User: The target is an outer membrane protein beta-barrel domain-containing protein from a candidate division KSB1 bacterium, possibly just one domain of it: MKNCRRMTAVLCALVLLTLANWPRAAHAQERQIRRTWGVSTYLQTAPINLVIPIWVTQQVVLAPLVNFNYLENSATTIGGGVALRIYPVMERVAPYWGVRAQAATVIPSGGGGSATGYAAAIYFGGEFFINPKFSLGVEPGVTVTLPPYSGPINVTTATVMVATVHF

The starting minibinder has this sequence: QAEEIIEKILKFLNSDDDDDKDEQIKLFFEFAGIANSKNPESQKLMVKLLKELIKKAKKNDPDSDAEMIFIFIFLANFSSNDFFKFIFQ

The two are predicted to dock like this:
């Protein structure tokens, strides 16, 4: 409910940003956007995420990621995955869309058995390339999760904020 | 002390120069730390940083509406009373 309304508003705003930037995208070669590799993290997420965006073409990013969460006297969660990101146009505020696949293993501290869950997501985003070194992103998405311990399959919506340093 | 950290981050965010990579990584994780904190003071710092980015974007490029709209959307994802103060100024 609350997240669905926020995600709808963010998607609408990203669509408007795409349309507003379309004429500028035809002239975007004047701006220096570094398309090499970087380090990203998702902001305000429970697991710590470390993401390595790698520009495989001028419009496509392949980004391996790892995440972990440690709760003392409860469990350790270690996970990893890969994300694909496609930028239809490049501008200082650039829209993108993509897919992400992840797996994470929960290791209970109390001697219970470990179990692995899986997730796949489709997402859209906007990335503000503040300068050649740094960008911020807003990334609404839909995630299908196969939780560990034979929990029920669920579908969730969320918006994550992304920070990236570019090398 | 917080103001000094803010100034360093603003210099980093506004600079096009290739700085020392160790300094880039250090400032990136300091920024991430501020952005990840649920502390109300850290949330106010984030709003202040983003307001300064808007101010500089408008000054350097009057056609920066996309940047301003992006920053407003980015701020909307922080659950903070300072977000509403920022909007209604």
């Amino acid at each position: 409910m609350k997240n669905c309304r926020r995600m709808t508003a963010v998607l609408c705003a990203l669509v408007l940003l795409t349309l507003a930037n379309w004429p500028r995208a035809a002239h975007a070669q004047e701006r220096q956007i570094r398309r090499t590799w970087g380090v990203s993290t998702y902001l305000q997420t429970a697991p710590i995420n470390l993401v390595i965006p790698i520009w495989v073409t001028q419009q496509v990013v392949l980004a391996p990621l790892v995440n972990f969460n440690y709760l003392e006297n409860s469990a350790t969660t270690i996970g990893g995955g890969v994300a694909l990101r496609i930028y239809p146009v490049m501008e200082r505020v650039a829209p993108y869309w993509g897919v992400r696949a992840q797996a994470a293993t929960v290791i209970p501290s109390g001697g219970g058995g470990s179990a692995t869950g899986y997730a796949a997501a489709i997402y859209f985003g906007g990335e503000f390339f503040i300068n050649p070194k740094f960008s911020l992103g807003v990334e609404p998405g839909v995630t299908v999760t196969l939780p560990p311990y034979s929990g029920p399959i669920n579908v969730t919506t969320a918006t994550v904020m992304v920070a990236t340093v570019h090398f | 002390q917080a103001e000094e950290i803010i100034e360093k981050i603003l210099k980093f965010l506004n600079s096009d120069d290739d700085d020392d990579k160790d300094e880039q990584i250090k400032l990136f994780f300091e920024f991430a730390g501020i952005a990840n904190s649920k502390n109300p003071e850290s949330q106010k710092l984030m709003v202040k940083l983003l307001k300064e980015l808007i101010k500089k974007a408008k000054k350097n490029d009057p056609d920066s509406d996309a940047e301003m709209i992006f920053i407003f959307i980015f701020l909307a994802n922080f659950s903070s009373n300072d977000f509403f103060k920022f909007i209604f100024q």

Where does it sit?

Expert: Binder helices 1, 2 and 4 and an acidic loop meet a largely hydrophobic face of the target's strands, its neighboring loops and its N-terminal helical region. All structures and outcomes here are computed predictions, with no experiment behind them.

User: What does I25M do?

Expert: It is predicted to bind better than the starting design and becomes the reference. In helix 2, isoleucine touches target F167, while methionine also reaches target V39. The longer, flexible chain probably fits this nonpolar patch better, although binder F74 loses contact with target G137.

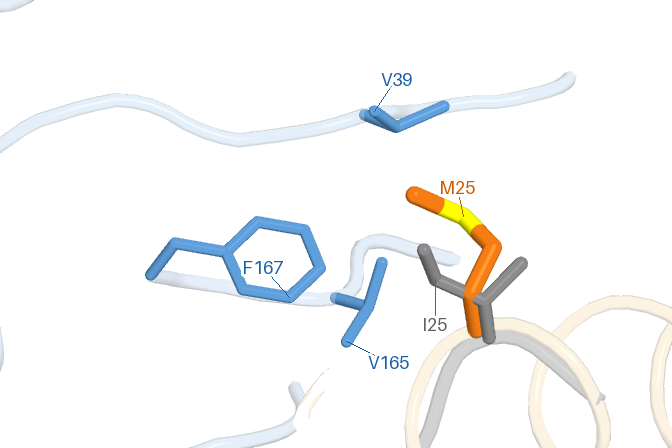
I25M near target V39, V165 and F167, with the old side chain gray, the new one orange and target residues blue. Only one of the repeated predictions is pictured each time, with dashes for its possible hydrogen bonds; a bond that most other predictions lack is treated as absent in the text.

User: And A32T, further along that helix?

Expert: Predicted binding is about the same, so the reference stays. Alanine only grazes target T41 and L43, and threonine rests against both. There seems to be room for it, but no evident benefit.

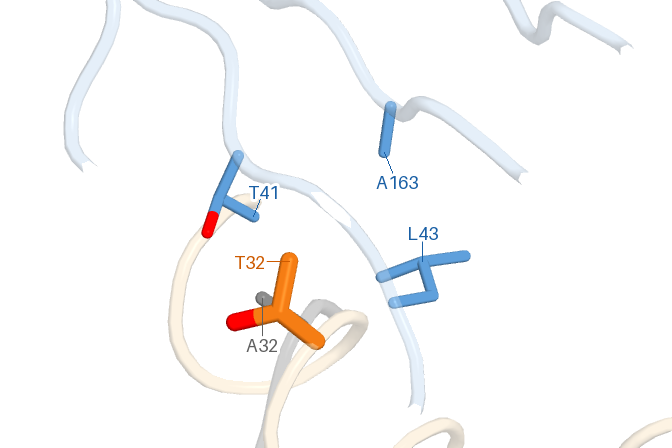
A32T with target T41, L43 and A163.

User: What about N77P in helix 4?

Expert: The calculation disfavors it, and it is dropped. Proline keeps asparagine's contact with target M161 but loses the backbone hydrogen bond to target R6, and binder F78 parts from M161. Lacking an amide hydrogen, proline may distort this stretch of helix.

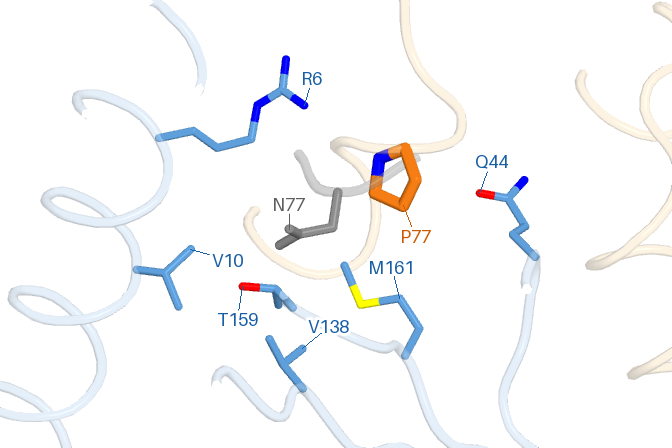
N77P with target R6, V10, Q44, V138, T159 and M161.

User: How does S15N fare in the acidic loop?

Expert: This mutant is a poorer predicted binder and is set aside. Serine makes backbone hydrogen bonds with target N131 and K133, whereas asparagine holds no lasting contact. Binder F12 and D17 lose their bonds to K133, and binder D18 gains one while giving up its salt bridge to target R34. The small serine may help the loop keep its shape.

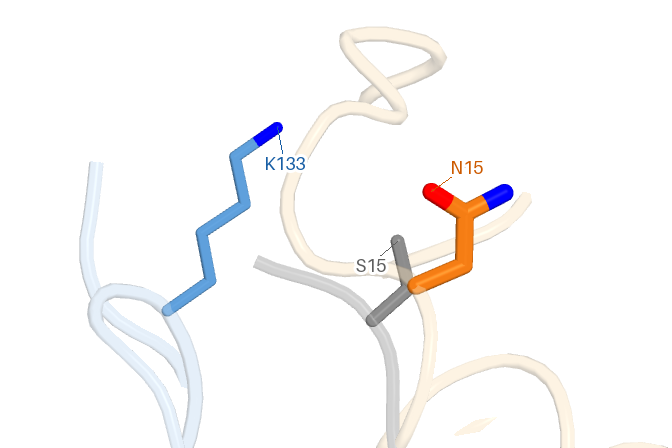
S15N beside target K133.

User: And its neighbor, D16L?

Expert: It is predicted to bind far worse, so D16 stays. Aspartate lies against target P132, but leucine meets target N131 instead. Binder F12 and S15 both lose backbone hydrogen bonds to target K133. A greasy side chain plausibly upsets this polar loop.

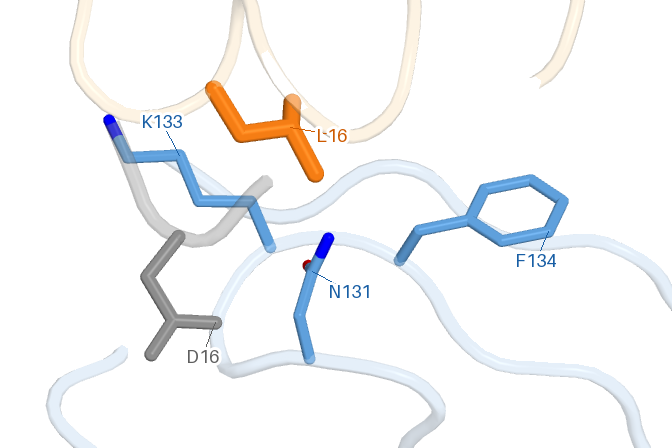
D16L with target N131, K133 and F134, the old binder overlaid on the new pose.

User: What happens with I73V?

Expert: The calculation has no real preference, and the reference is unchanged. In helix 4, isoleucine contacts target V10, A13 and V138, while the shorter valine keeps only A13. The lost contacts apparently contribute little.

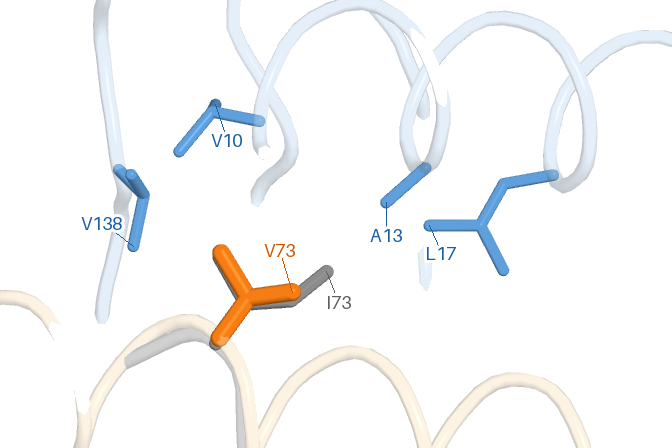
I73V among target V10, A13, L17 and V138.

User: What about reversing a charge with K21E?

Expert: That is computed to be unfavorable and is not kept. Either side chain touches target F167 from helix 2, but the nearby loop rearranges. Binder F12 and S15 lose their bonds to target K133, and binder D18 trades its salt bridge with target R34 for a backbone bond to K133. Another negative charge near so many aspartates may be the trouble.

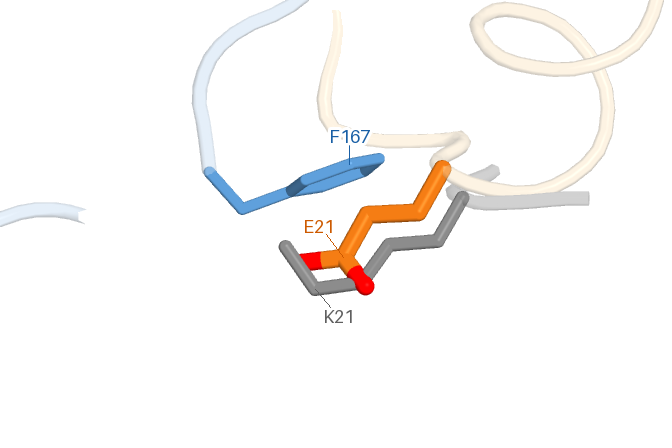
K21E next to target F167.

User: How does the combination D17E/I71L/D82Q do?

Expert: It is more likely to bind, by the model, and becomes the reference, with I25M carried along. Loop residue 17 keeps its backbone hydrogen bond to target K133. In helix 4, residue 71 still touches target F128, and residue 82 has no stable target contact in either form. These contacts don't explain the gain, and no single mutation can take the credit.

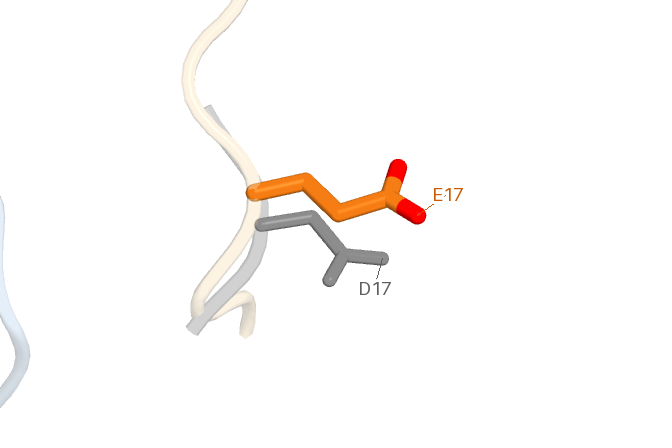
D17E, with no target residue near enough to draw.

User: What does F70N do in helix 4?

Expert: It is a far poorer predicted binder and is discarded. Phenylalanine lies across target V93, G126, E127, F128, L136, G137 and V138. Asparagine keeps no firm contact, and the binder shifts, forming new contacts such as a salt bridge from its D65 to target R92. Glycines leave room on a sheet's surface, which a broad ring can probably fill and a small polar group cannot.

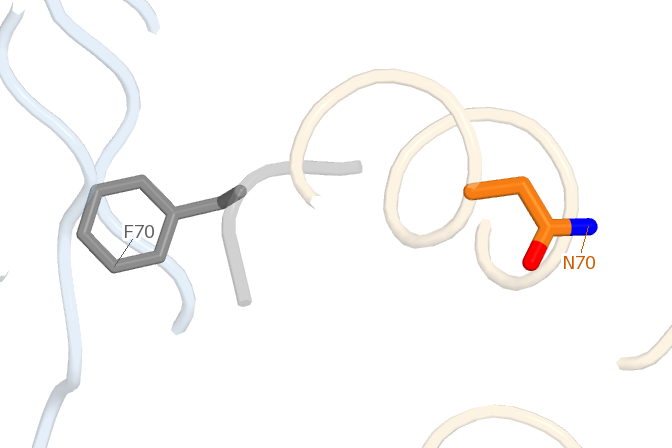
F70N with the old binder overlaid on the new pose and no target residue near enough to draw.

User: And N81I?

Expert: It is computed to be about neutral, so N81 remains. Neither side chain at this helix 4 position engages the target consistently, which may leave the added hydrophobicity with nothing to cover.

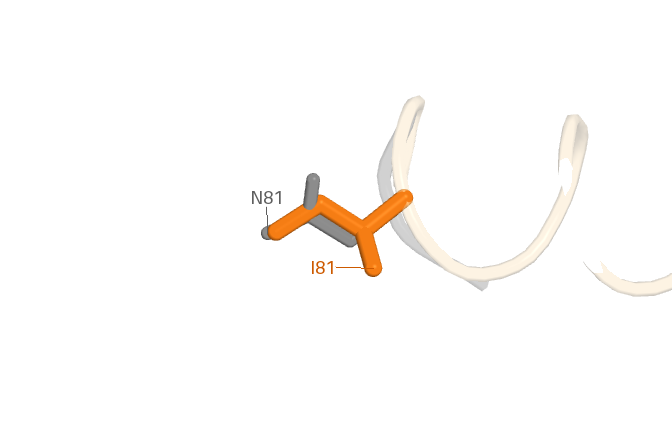
N81I, with no target residue close enough to show.

User: What about K21D?

Expert: The mutant is less likely to bind, by the model, so lysine stays. Aspartate still touches target F167, and binder L13 gains contact with target I130, so the contacts don't account for the decline. Since both acidic replacements fare worse, charge is a plausible cause.

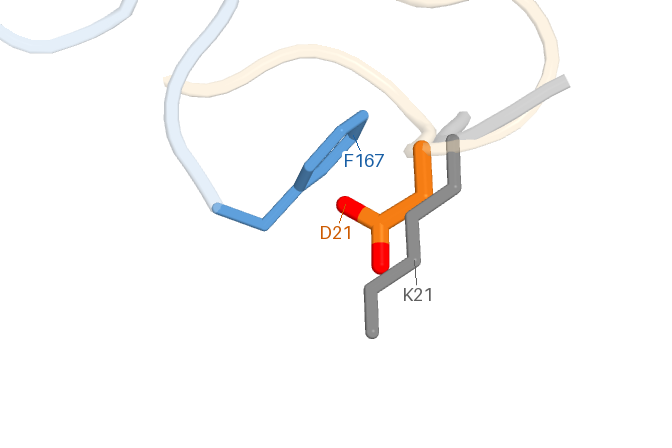
K21D next to target F167.

User: How does L50H in binder helix 3 fare?

Expert: It is predicted to bind about as well as the reference, which stands. Leucine just brushes target L136, and histidine has no persistent contact, while binder K56 picks up target I130. The position seems peripheral to the interface.

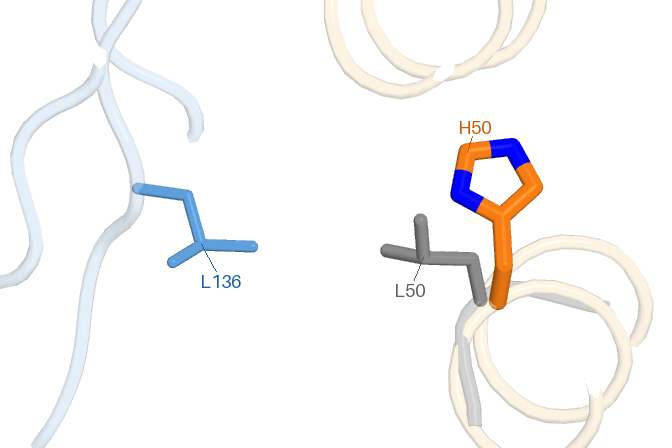
L50H near target L136.

User: What comes of L13F/D18Y/A66H?

Expert: Together they leave predicted binding about level, and none is kept. In helix 1, residue 13 retains its links to target N131 and F134 and adds I130. In helix 4, alanine 66 touches only target V93, while histidine also reaches target L17, A20, N21 and R24, hydrogen bonding with N21, R24 and the A20 backbone.

In the loop, however, tyrosine 18 gives up the salt bridge to target R34 and only skims target K133. Binder F12 and S15 lose their bonds to K133, and binder D16 leaves target P132. Gains and losses may cancel, but the individual effects can't be separated.

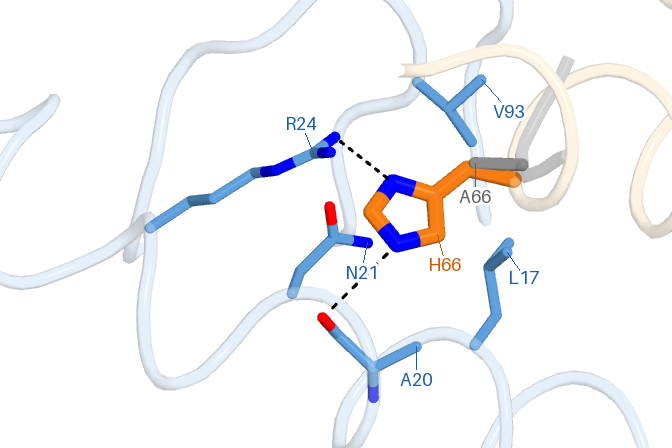
A66H with target L17, A20, N21, R24 and V93.

User: And L53I in helix 3?

Expert: The calculation neither favors nor disfavors it, so leucine stays. Isoleucine adds target F128 to the existing contact with target I130, while binder E67 loses its salt bridge to target R92. Either hydrophobic shape seems acceptable here.

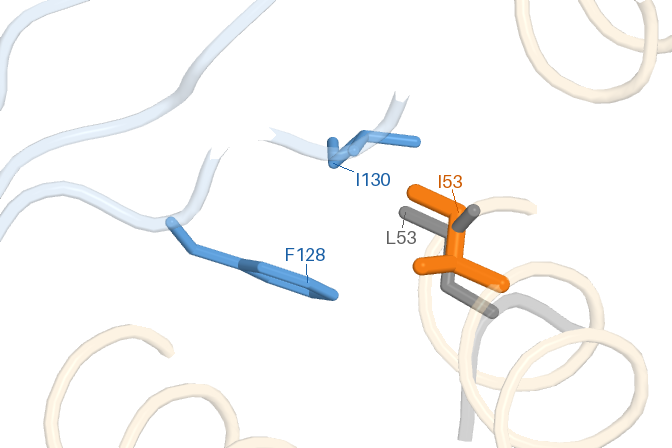
L53I with target F128 and I130.

User: What does F70V do?

Expert: It is predicted to bind worse and is not adopted. Of the broad patch under the phenylalanine ring, valine reaches only target F128. Taken with F70N, this suggests the position needs size as well as hydrophobicity.

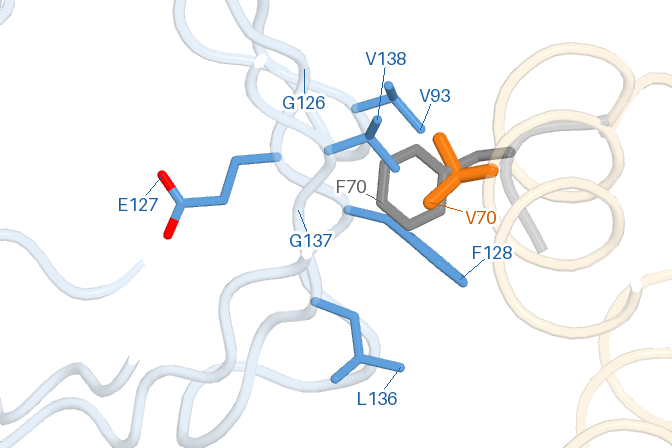
F70V with target V93, G126, E127, F128, L136, G137 and V138.

User: What about E67P?

Expert: The calculation favors it, making it the new reference. Proline keeps glutamate's contacts with target V93 and F128. Its salt bridge to target R92 is gone, but binder D61 takes over that pairing, while binder L53 loses target I130. Unlike position 77, this one lies near the start of helix 4, where proline often fits and may steady the backbone.

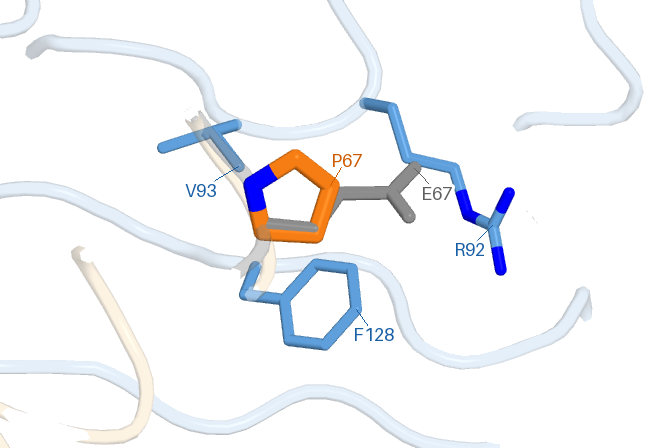
E67P with target R92, V93 and F128.

User: And F70N on this reference?

Expert: It is computed to be strongly unfavorable here too, so F70 stays. Asparagine again holds none of the ring's contacts, and the binder moves. Its A66 and P67 leave target V93, and its D61 separates from target R92. New contacts, such as binder M68 with V93, apparently cannot compensate.

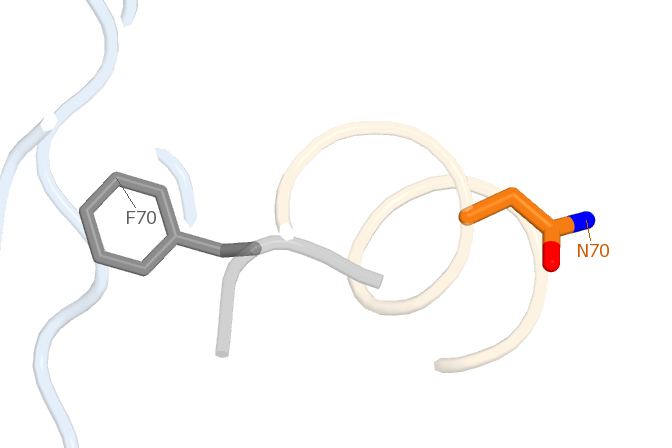
F70N in the P67 background, the old binder overlaid on the new pose, with no target residue near enough to draw.

User: Which design is best overall?

Expert: The one carrying D17E/I25M/E67P/I71L/D82Q, which is predicted to bind far better than the start and has a confidently modelled interface: QAEEIIEKILKFLNSDEDDDKDEQMKLFFEFAGIANSKNPESQKLMVKLLKELIKKAKKNDPDSDAPMIFLFIFLANFSSNQFFKFIFQ

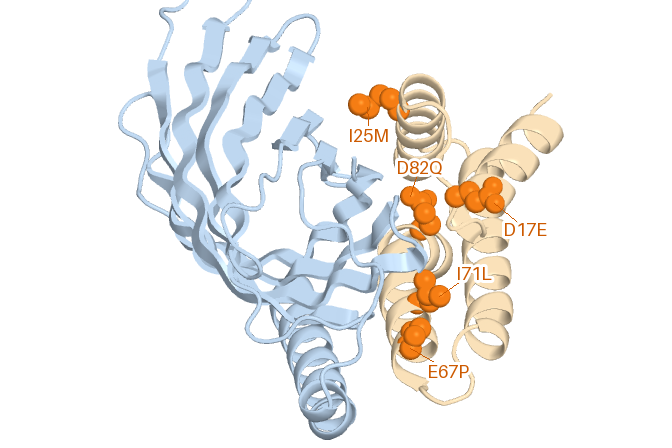
The final complex, with the target pale blue, the binder pale orange and side chains that differ from the start as orange spheres.

User: So what does this target want from a binder?

Expert: The predictions favor large nonpolar side chains against its strands. The clearest case is binder F70, whose ring covers the patch around target G126, F128 and G137. Binder F28, F31, F74 and F78 extend that aromatic surface over target F134, L136, M161 and A163, though their roles are inferred from contacts alone. Methionine is favored at binder position 25, against target V39 and F167, as is proline at position 67, against target V93 and F128.

At the polar edge, the predictions favor keeping binder S15 and D16 in the loop that meets target N131, P132 and K133, with K21 nearby. In the best design, acidic binder residues also pair with target R34, R92 and K133.

The changes to avoid, by the model, are a smaller or polar residue at binder position 70, asparagine at 15, leucine at 16, an acid at 21 and proline at 77. The substitutions at binder positions 32, 50, 53, 73 and 81 make little predicted difference, even where they add contacts.